# Recognition of S100-B by a helical minibinder

S100-B is a small calcium-binding protein of the EF-hand family, and the target here is the rat form. Its binding site is a largely hydrophobic surface, formed by helices and adjoining loops and bordered by charged side chains.

Target sequence: SELEKAMVALIDVFHQYSGREGDKHKLKKSELKELINNELSHFLEEIKEQEVVDKVMETLDEDGDGECDFQEFMAFVSMVTTACHEFFEHE

Starting binder, 87 residues: SPLRNLFDFLIDRGMYRSALREIQLLQLIIMLMPRRMPSEKRAYRRMLNIARESLIRVYRRAGGKYDYEVEERMNFLYELRRKVDAL

Predicted structure:
Amino acid sequence: SELEKAMVALIDVFHQYSGREGDKHKLKKSELKELINNELSHFLEEIKEQEVVDKVMETLDEDGDGECDFQEFMAFVSMVTTACHEFFEHE
Amino acid sequence: SPLRNLFDFLIDRGMYRSALREIQLLQLIIMLMPRRMPSEKRAYRRMLNIARESLIRVYRRAGGKYDYEVEERMNFLYELRRKVDAL
Repeated sequence: SELEKAMVALIDVFHQYSGREGDKHKLKKSELKELINNELSHFLEEIKEQEVVDKVMETLDEDGDGECDFQEFMAFVSMVTTACHEFFEHE
Repeated sequence: SPLRNLFDFLIDRGMYRSALREIQLLQLIIMLMPRRMPSEKRAYRRMLNIARESLIRVYRRAGGKYDYEVEERMNFLYELRRKVDAL
């Protein structure tokens, strides 16, 4: 189904970026930055400053290990989607 | 509003740390969303108002436990609001 295809796509994108360095199941700051800039460019402005990357990762990183796991990534995607939904419904 | 429903759900259940995290994610996303047109002010103001009201609810209910985090997010919200109002 379209829903199942979307869920698979989210999983695939996460692994494309988390699979680059170190722990292949978590996103490092650089991988998270690249994911946002490459895959969410129509929804979010490009992140150019390290301070912004640091803040985003700090907010997502519930465990405090400096990396973003799949559940934390999904929370981020959920909020991006919800914010966009709120934004466009009111226009 | 899905945002208000999410925040209310967490706050009603006493999950204040989770609510504060979701509110901060929203603020970060608003910071990163393009702000290109004055017509967009209303949508951004609505989302920021939801965040503000939810922060006030956490402050009132958490008995002082999260006062620093609430204040920090209120300061960030003010900065975002100023940028939105300048559109």

The target's L44, I47, V52, V56, L60, F76, M79, V80, A83 and F87 supply the nonpolar surface, with E45, K55, E62 and E86 around it. The binder lays its second helix across this site, flanked by its first and third.

All structures and binding outcomes described here come from computation; none has been measured. Each mutant is made from, and compared with, the reference: the best design so far, initially the starting binder. Mutations always refer to the binder.

## N5P

N5, in the first helix, has no lasting contact with the target. Proline is predicted to be tolerated, and the reference is unchanged. P5 makes no contact either, although binder P2 now meets target T82 and binder M33 reaches target A83 and C84. Proline lacks the amide hydrogen that a helix normally needs, but probably costs little this near the helix's start.

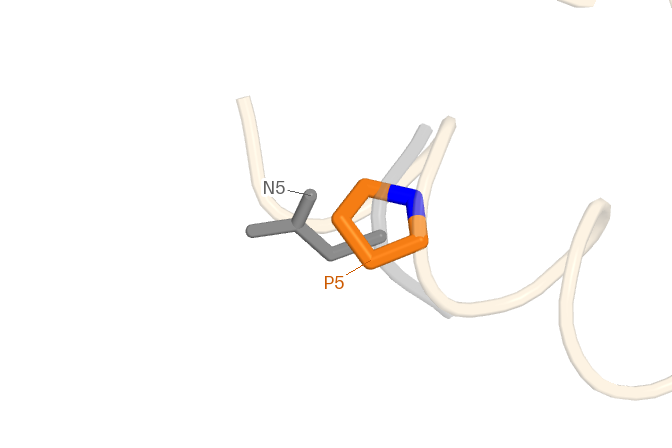
N5P, with no target residue near enough to draw; close-ups show old side chains in gray, new ones in orange and target residues in blue. Only one of the repeated predictions is pictured each time, with dashes for its possible hydrogen bonds; the discussion ignores those that don't recur across predictions.

## L3F/Y44H

Binder L3 rests on target M79, T82 and E86, and binder Y44 on target F87. Predicted affinity is lower for this mutant. F3 exchanges target E86 for A83, H44 loses hold of F87, and binder S1 gives up its hydrogen bond to E86. The smaller, more polar histidine may cover F87 poorly, but the bulkier residue at position 3 could also be responsible.

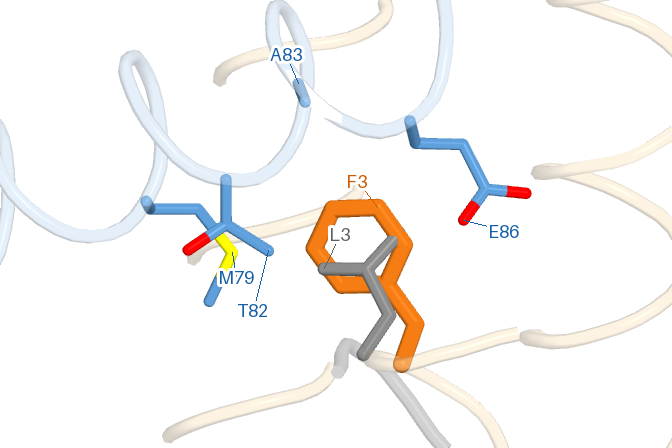
L3F with target M79, T82, A83 and E86.

## I29L/L32N/E40F

Binder I29 sits against target F76, M79 and V80. Binder L32 contacts target L44 and I47 and shares a backbone hydrogen bond with E45, while binder E40 lies on target F87. The mutant is expected to be a much weaker binder. It has no reliably modelled binding position, so its contacts cannot be read. A polar asparagine amid hydrocarbon side chains is a plausible liability, though the mutations are not separated.

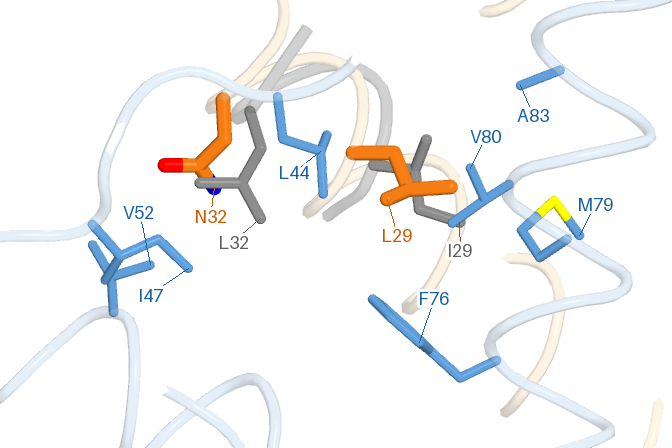
I29L and L32N with target L44, I47, F76, M79 and V80.

## L3Y/A43G/R46M

Besides L3 on target M79, T82 and E86, this set alters binder A43, against target F87, and binder R46, which forms a salt bridge with target E86. The combination is predicted to be damaging. Y3 hydrogen-bonds to the backbone of target A83, but G43 only grazes F87 and M46 has no stable partner. The lost charge pair and glycine's poor helix propensity may outweigh the new bond.

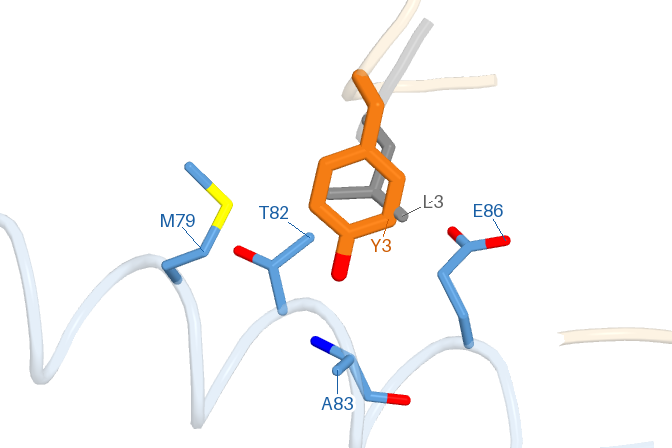
L3Y with target M79, T82, A83 and E86.

## L3K/I29L/L32N

Lysine replaces L3 beside target M79, T82 and E86, together with the earlier substitutions of I29 and L32, which cover target F76, M79, V80, L44 and I47. Predicted affinity is far lower, and again the binder cannot be placed with confidence. The recurrence of I29L/L32N casts suspicion on that pair, without distinguishing its members or clearing L3K.

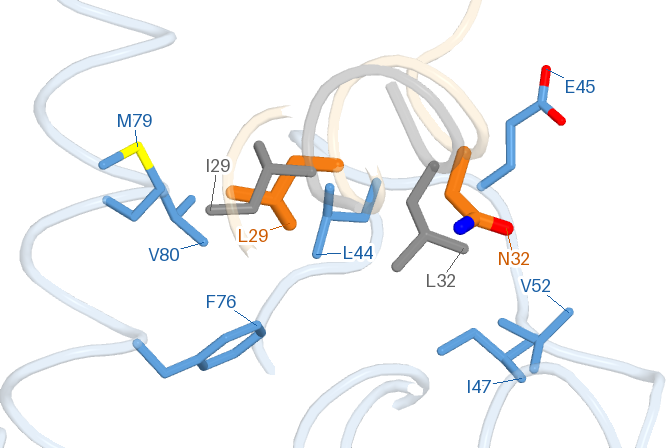
I29L and L32N with target L44, E45, I47, F76, M79 and V80.

## R21L/I29L/A43I

Binder R21 forms a salt bridge with target E62, I29 contacts target F76, M79 and V80, and A43 contacts target F87. These mutations are predicted to be severely damaging. L21 still touches E62 but cannot pair with its charge, and I43 stays on F87. L29 shifts from F76 to A83, while binder L25 leaves target T59 and L60. Leucine branches farther from the backbone than isoleucine and may seat the helix differently, although I29L is never tested alone.

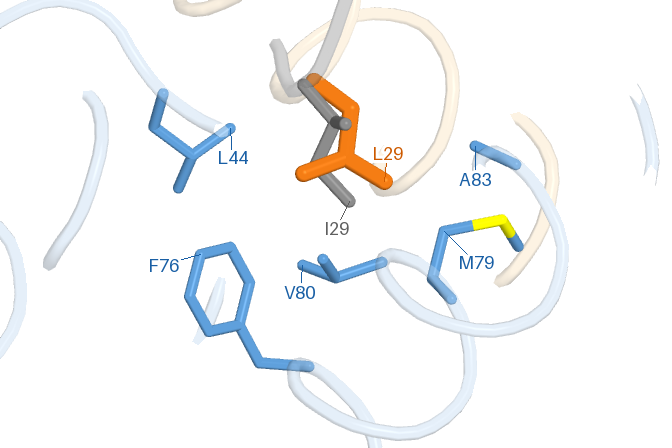
I29L with target F76, M79, V80 and A83.

## M33L

Binder M33 lies against target F87. With leucine in its place, the design is expected to be a weaker binder. L33 still reaches F87, but the neighboring binder P34 loses target E45. Since this is a single mutation, the cost belongs to it; methionine's longer, unbranched chain probably adapts better to the space.

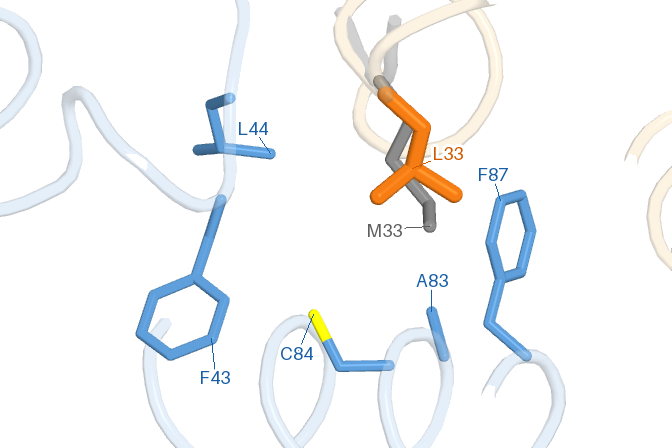
M33L with target F43, L44, A83, C84 and F87.

## L25F

Binder L25 covers target T59 and L60. Phenylalanine here lowers predicted affinity. The ring keeps both partners and adds target A75, F76 and M79, yet binder I29 loses F76. A rigid ring may crowd its neighbor, and touching more of the target need not mean fitting it better.

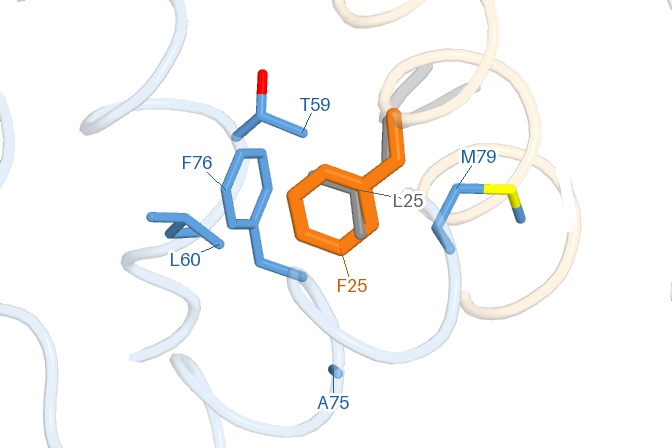
L25F with target T59, L60, A75, F76 and M79.

## L3V/E40D

Both mutations shorten a side chain: L3, on target M79, T82 and E86, and E40, on target F87. The pair is predicted to be tolerated, without displacing the reference. V3 contacts target E86 and F87, with a hydrogen bond from its backbone to E86, and D40 moves to target F88. These peripheral positions appear able to find alternative partners.

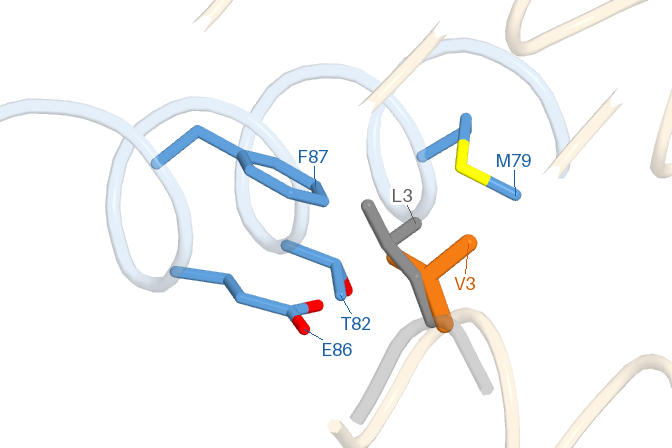
L3V with target M79, T82, E86 and F87.

## L6F/R21A/L25I

Binder L6 only brushes target M79, R21 pairs with target E62, and L25 lies on target T59 and L60. Predicted affinity is lower. F6 now rests on M79, and I25 trades T59 for target F76 and M79, but A21 scarcely reaches E62. As with R21L, the salt bridge is gone, a likely cost that the added nonpolar contact may not repay.

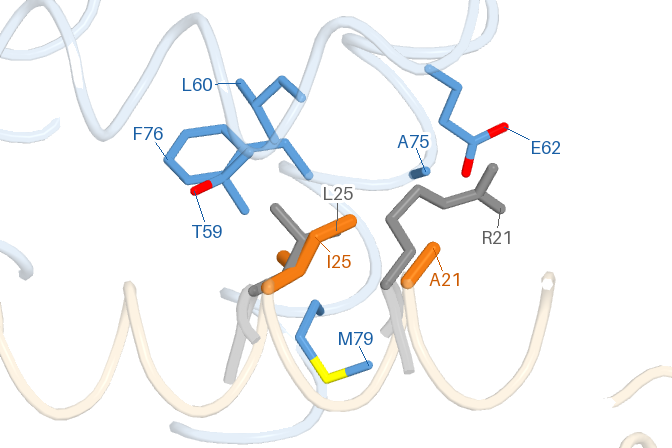
L25I and R21A with target T59, L60, E62, F76 and M79.

## S18A/E40Q/A62S

Of these binder residues, only E40 has a persistent partner, target F87. Predicted affinity is higher, and this mutant becomes the reference. Q40 remains on F87, while A18 and S62 stay off the interface. Binder M33 gains target L44 and A83, and binder R35 takes over from P34 on target E45. Removing a negative charge near an acidic surface may help, as may alanine's preference for helices, but no single mutation can be credited.

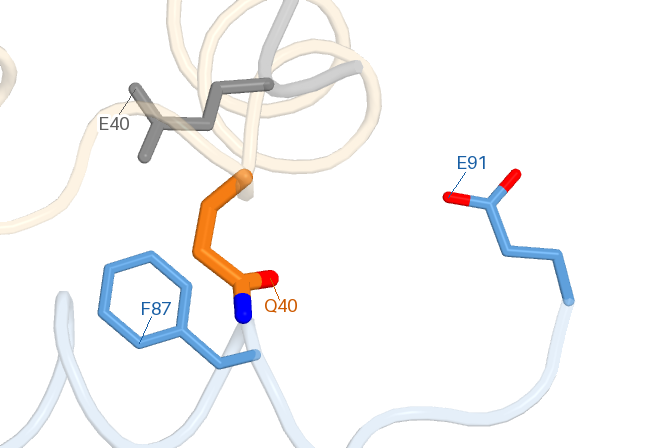
E40Q with target F87 and E91.

## P2V/L6G

Binder P2 skims target T82, H85, E86 and E89, and L6 is at the edge of target M79. The change is predicted to be advantageous and is carried forward in the new reference. V2 settles on T82, G6 has no partner, and binder I29 loses target F76. The first helix may sit more comfortably, but these contacts do not clearly explain the gain.

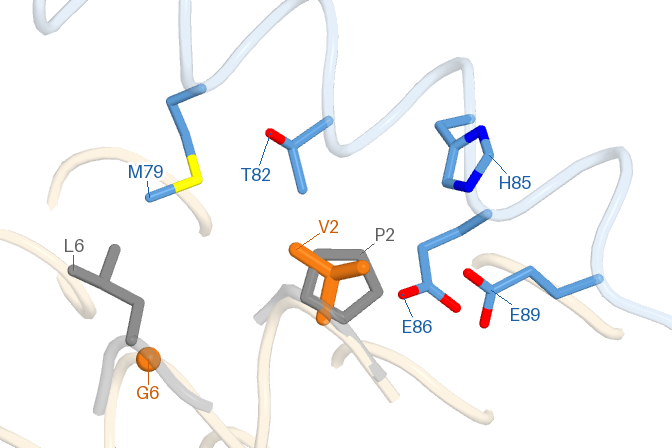
P2V and L6G with target M79, T82, H85, E86 and E89.

## E22A/L32M/Y44T

In the current reference, binder E22 contacts target M79, L32 holds target L44, I47 and the E45 backbone, and Y44 lies on target F87. The mutant is expected to be a far weaker binder. M32 preserves leucine's contacts, whereas A22 and T44 hardly reach their partners. Binder L3 also loses M79, and the R21 salt bridge to target E62 breaks. Reduced coverage of M79 and F87 is a reasonable explanation, consistent with the earlier mutant containing Y44H.

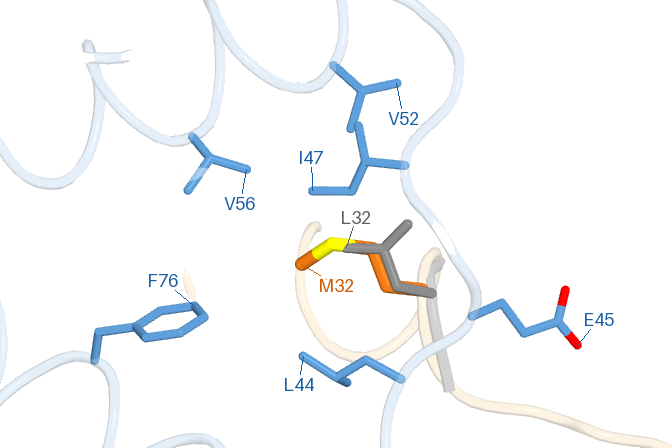
L32M with target L44, E45, I47, V52, V56 and F76.

## P34R

Binder P34, late in the second helix, no longer has a consistent target contact. Arginine gives higher predicted affinity, and the mutant becomes the reference. R34 has no stable partner itself, but binder L25 gains target F76 and M79 and binder I29 recovers F76, while R35 loses its packing against target E45. The benefit is probably indirect: replacing proline may regularize the helix, and positive charge may suit this acidic target.

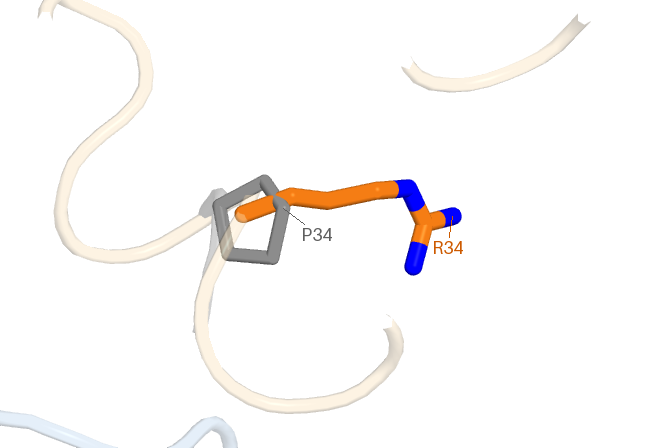
P34R, with no target residue close enough to be drawn.

## N5P/R13N/E53D

Binder N5, R13 and E53 all lack sustained contact with the target. Predicted affinity is essentially unchanged, so the reference stands. The replacements also stay clear of the interface. Binder V2 loses target T82 and L3 loses target M79, which suggests that these contacts are not decisive.

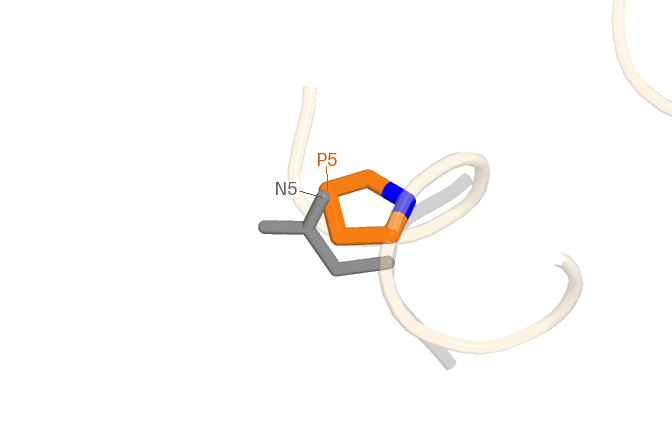
N5P, with no target residue within drawing range.

## F9Y/R13N/E53D

R13N and E53D recur with a mutation at F9, another binder residue without a regular partner. The set is predicted to be tolerated but is not retained. No contact is gained or lost, as befits modest changes away from the interface.

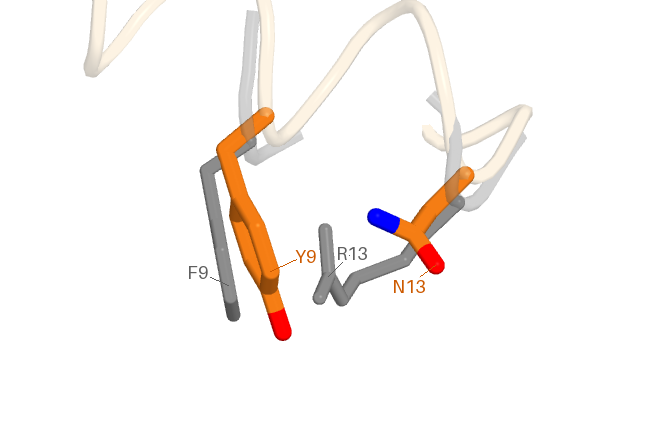
F9Y and R13N, with no target residue near enough to show.

## N5P/Q27A

Neither N5 nor Q27, in the second helix, engages the target steadily. The mutant is expected to bind about as well as the reference, which is kept. Neither new residue finds a partner, and the contacts of binder V2 with target T82 and binder L3 with target M79 again lapse, at little apparent cost.

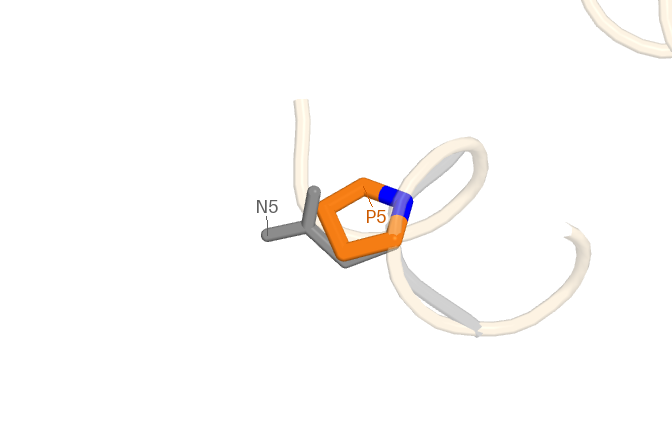
N5P, shown without target residues because none is close enough.

## What S100-B asks of a binder

The best design combines P2V/L6G/S18A/P34R/E40Q/A62S. Its interface is confidently modelled, and its predicted affinity is much higher than that of the starting binder.

Final sequence: SVLRNGFDFLIDRGMYRAALREIQLLQLIIMLMRRRMPSQKRAYRRMLNIARESLIRVYRRSGGKYDYEVEERMNFLYELRRKVDAL

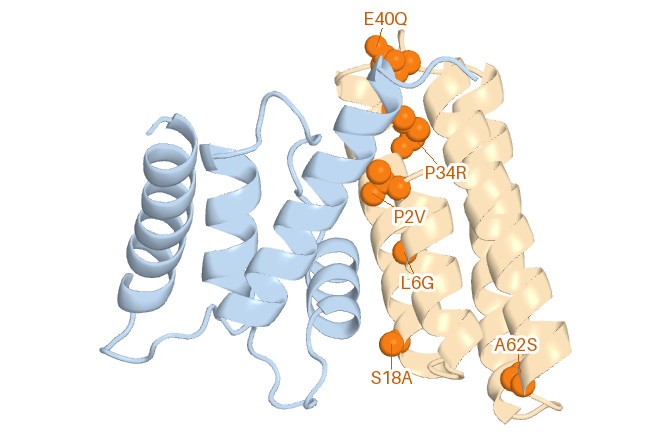
The final complex, with the target pale blue, the binder pale orange and side chains that differ from the start as orange spheres.

The predictions favor a helix of closely fitting, nonaromatic hydrophobic residues. Binder L25 covers target T59, L60, F76 and M79; L28 covers K55, V56 and T59; I29 covers F76, M79 and V80; L32 covers L44 and I47; and M33 covers L44, A83 and F87. The evidence is most direct for leucine over phenylalanine at position 25 and methionine over leucine at 33. Support for I29 and L32 comes from combined mutations, and L28 is untested.

Around this core, the models favor keeping target F87 covered by binder M37, Q40, A43 and Y44, and placing arginines opposite the acidic rim: binder R21 with target E62, R35 with E45, and R46 with E86. Binder positions 5, 9, 13, 27 and 53 accept the substitutions tried.

The predictions argue against proline at binder position 34, extra bulk at 25 and, less certainly, a polar residue at 32, a smaller one at 44, or loss of the arginines at 21 and 46. They favor preserving the hydrophobic core while adjusting the residues around it.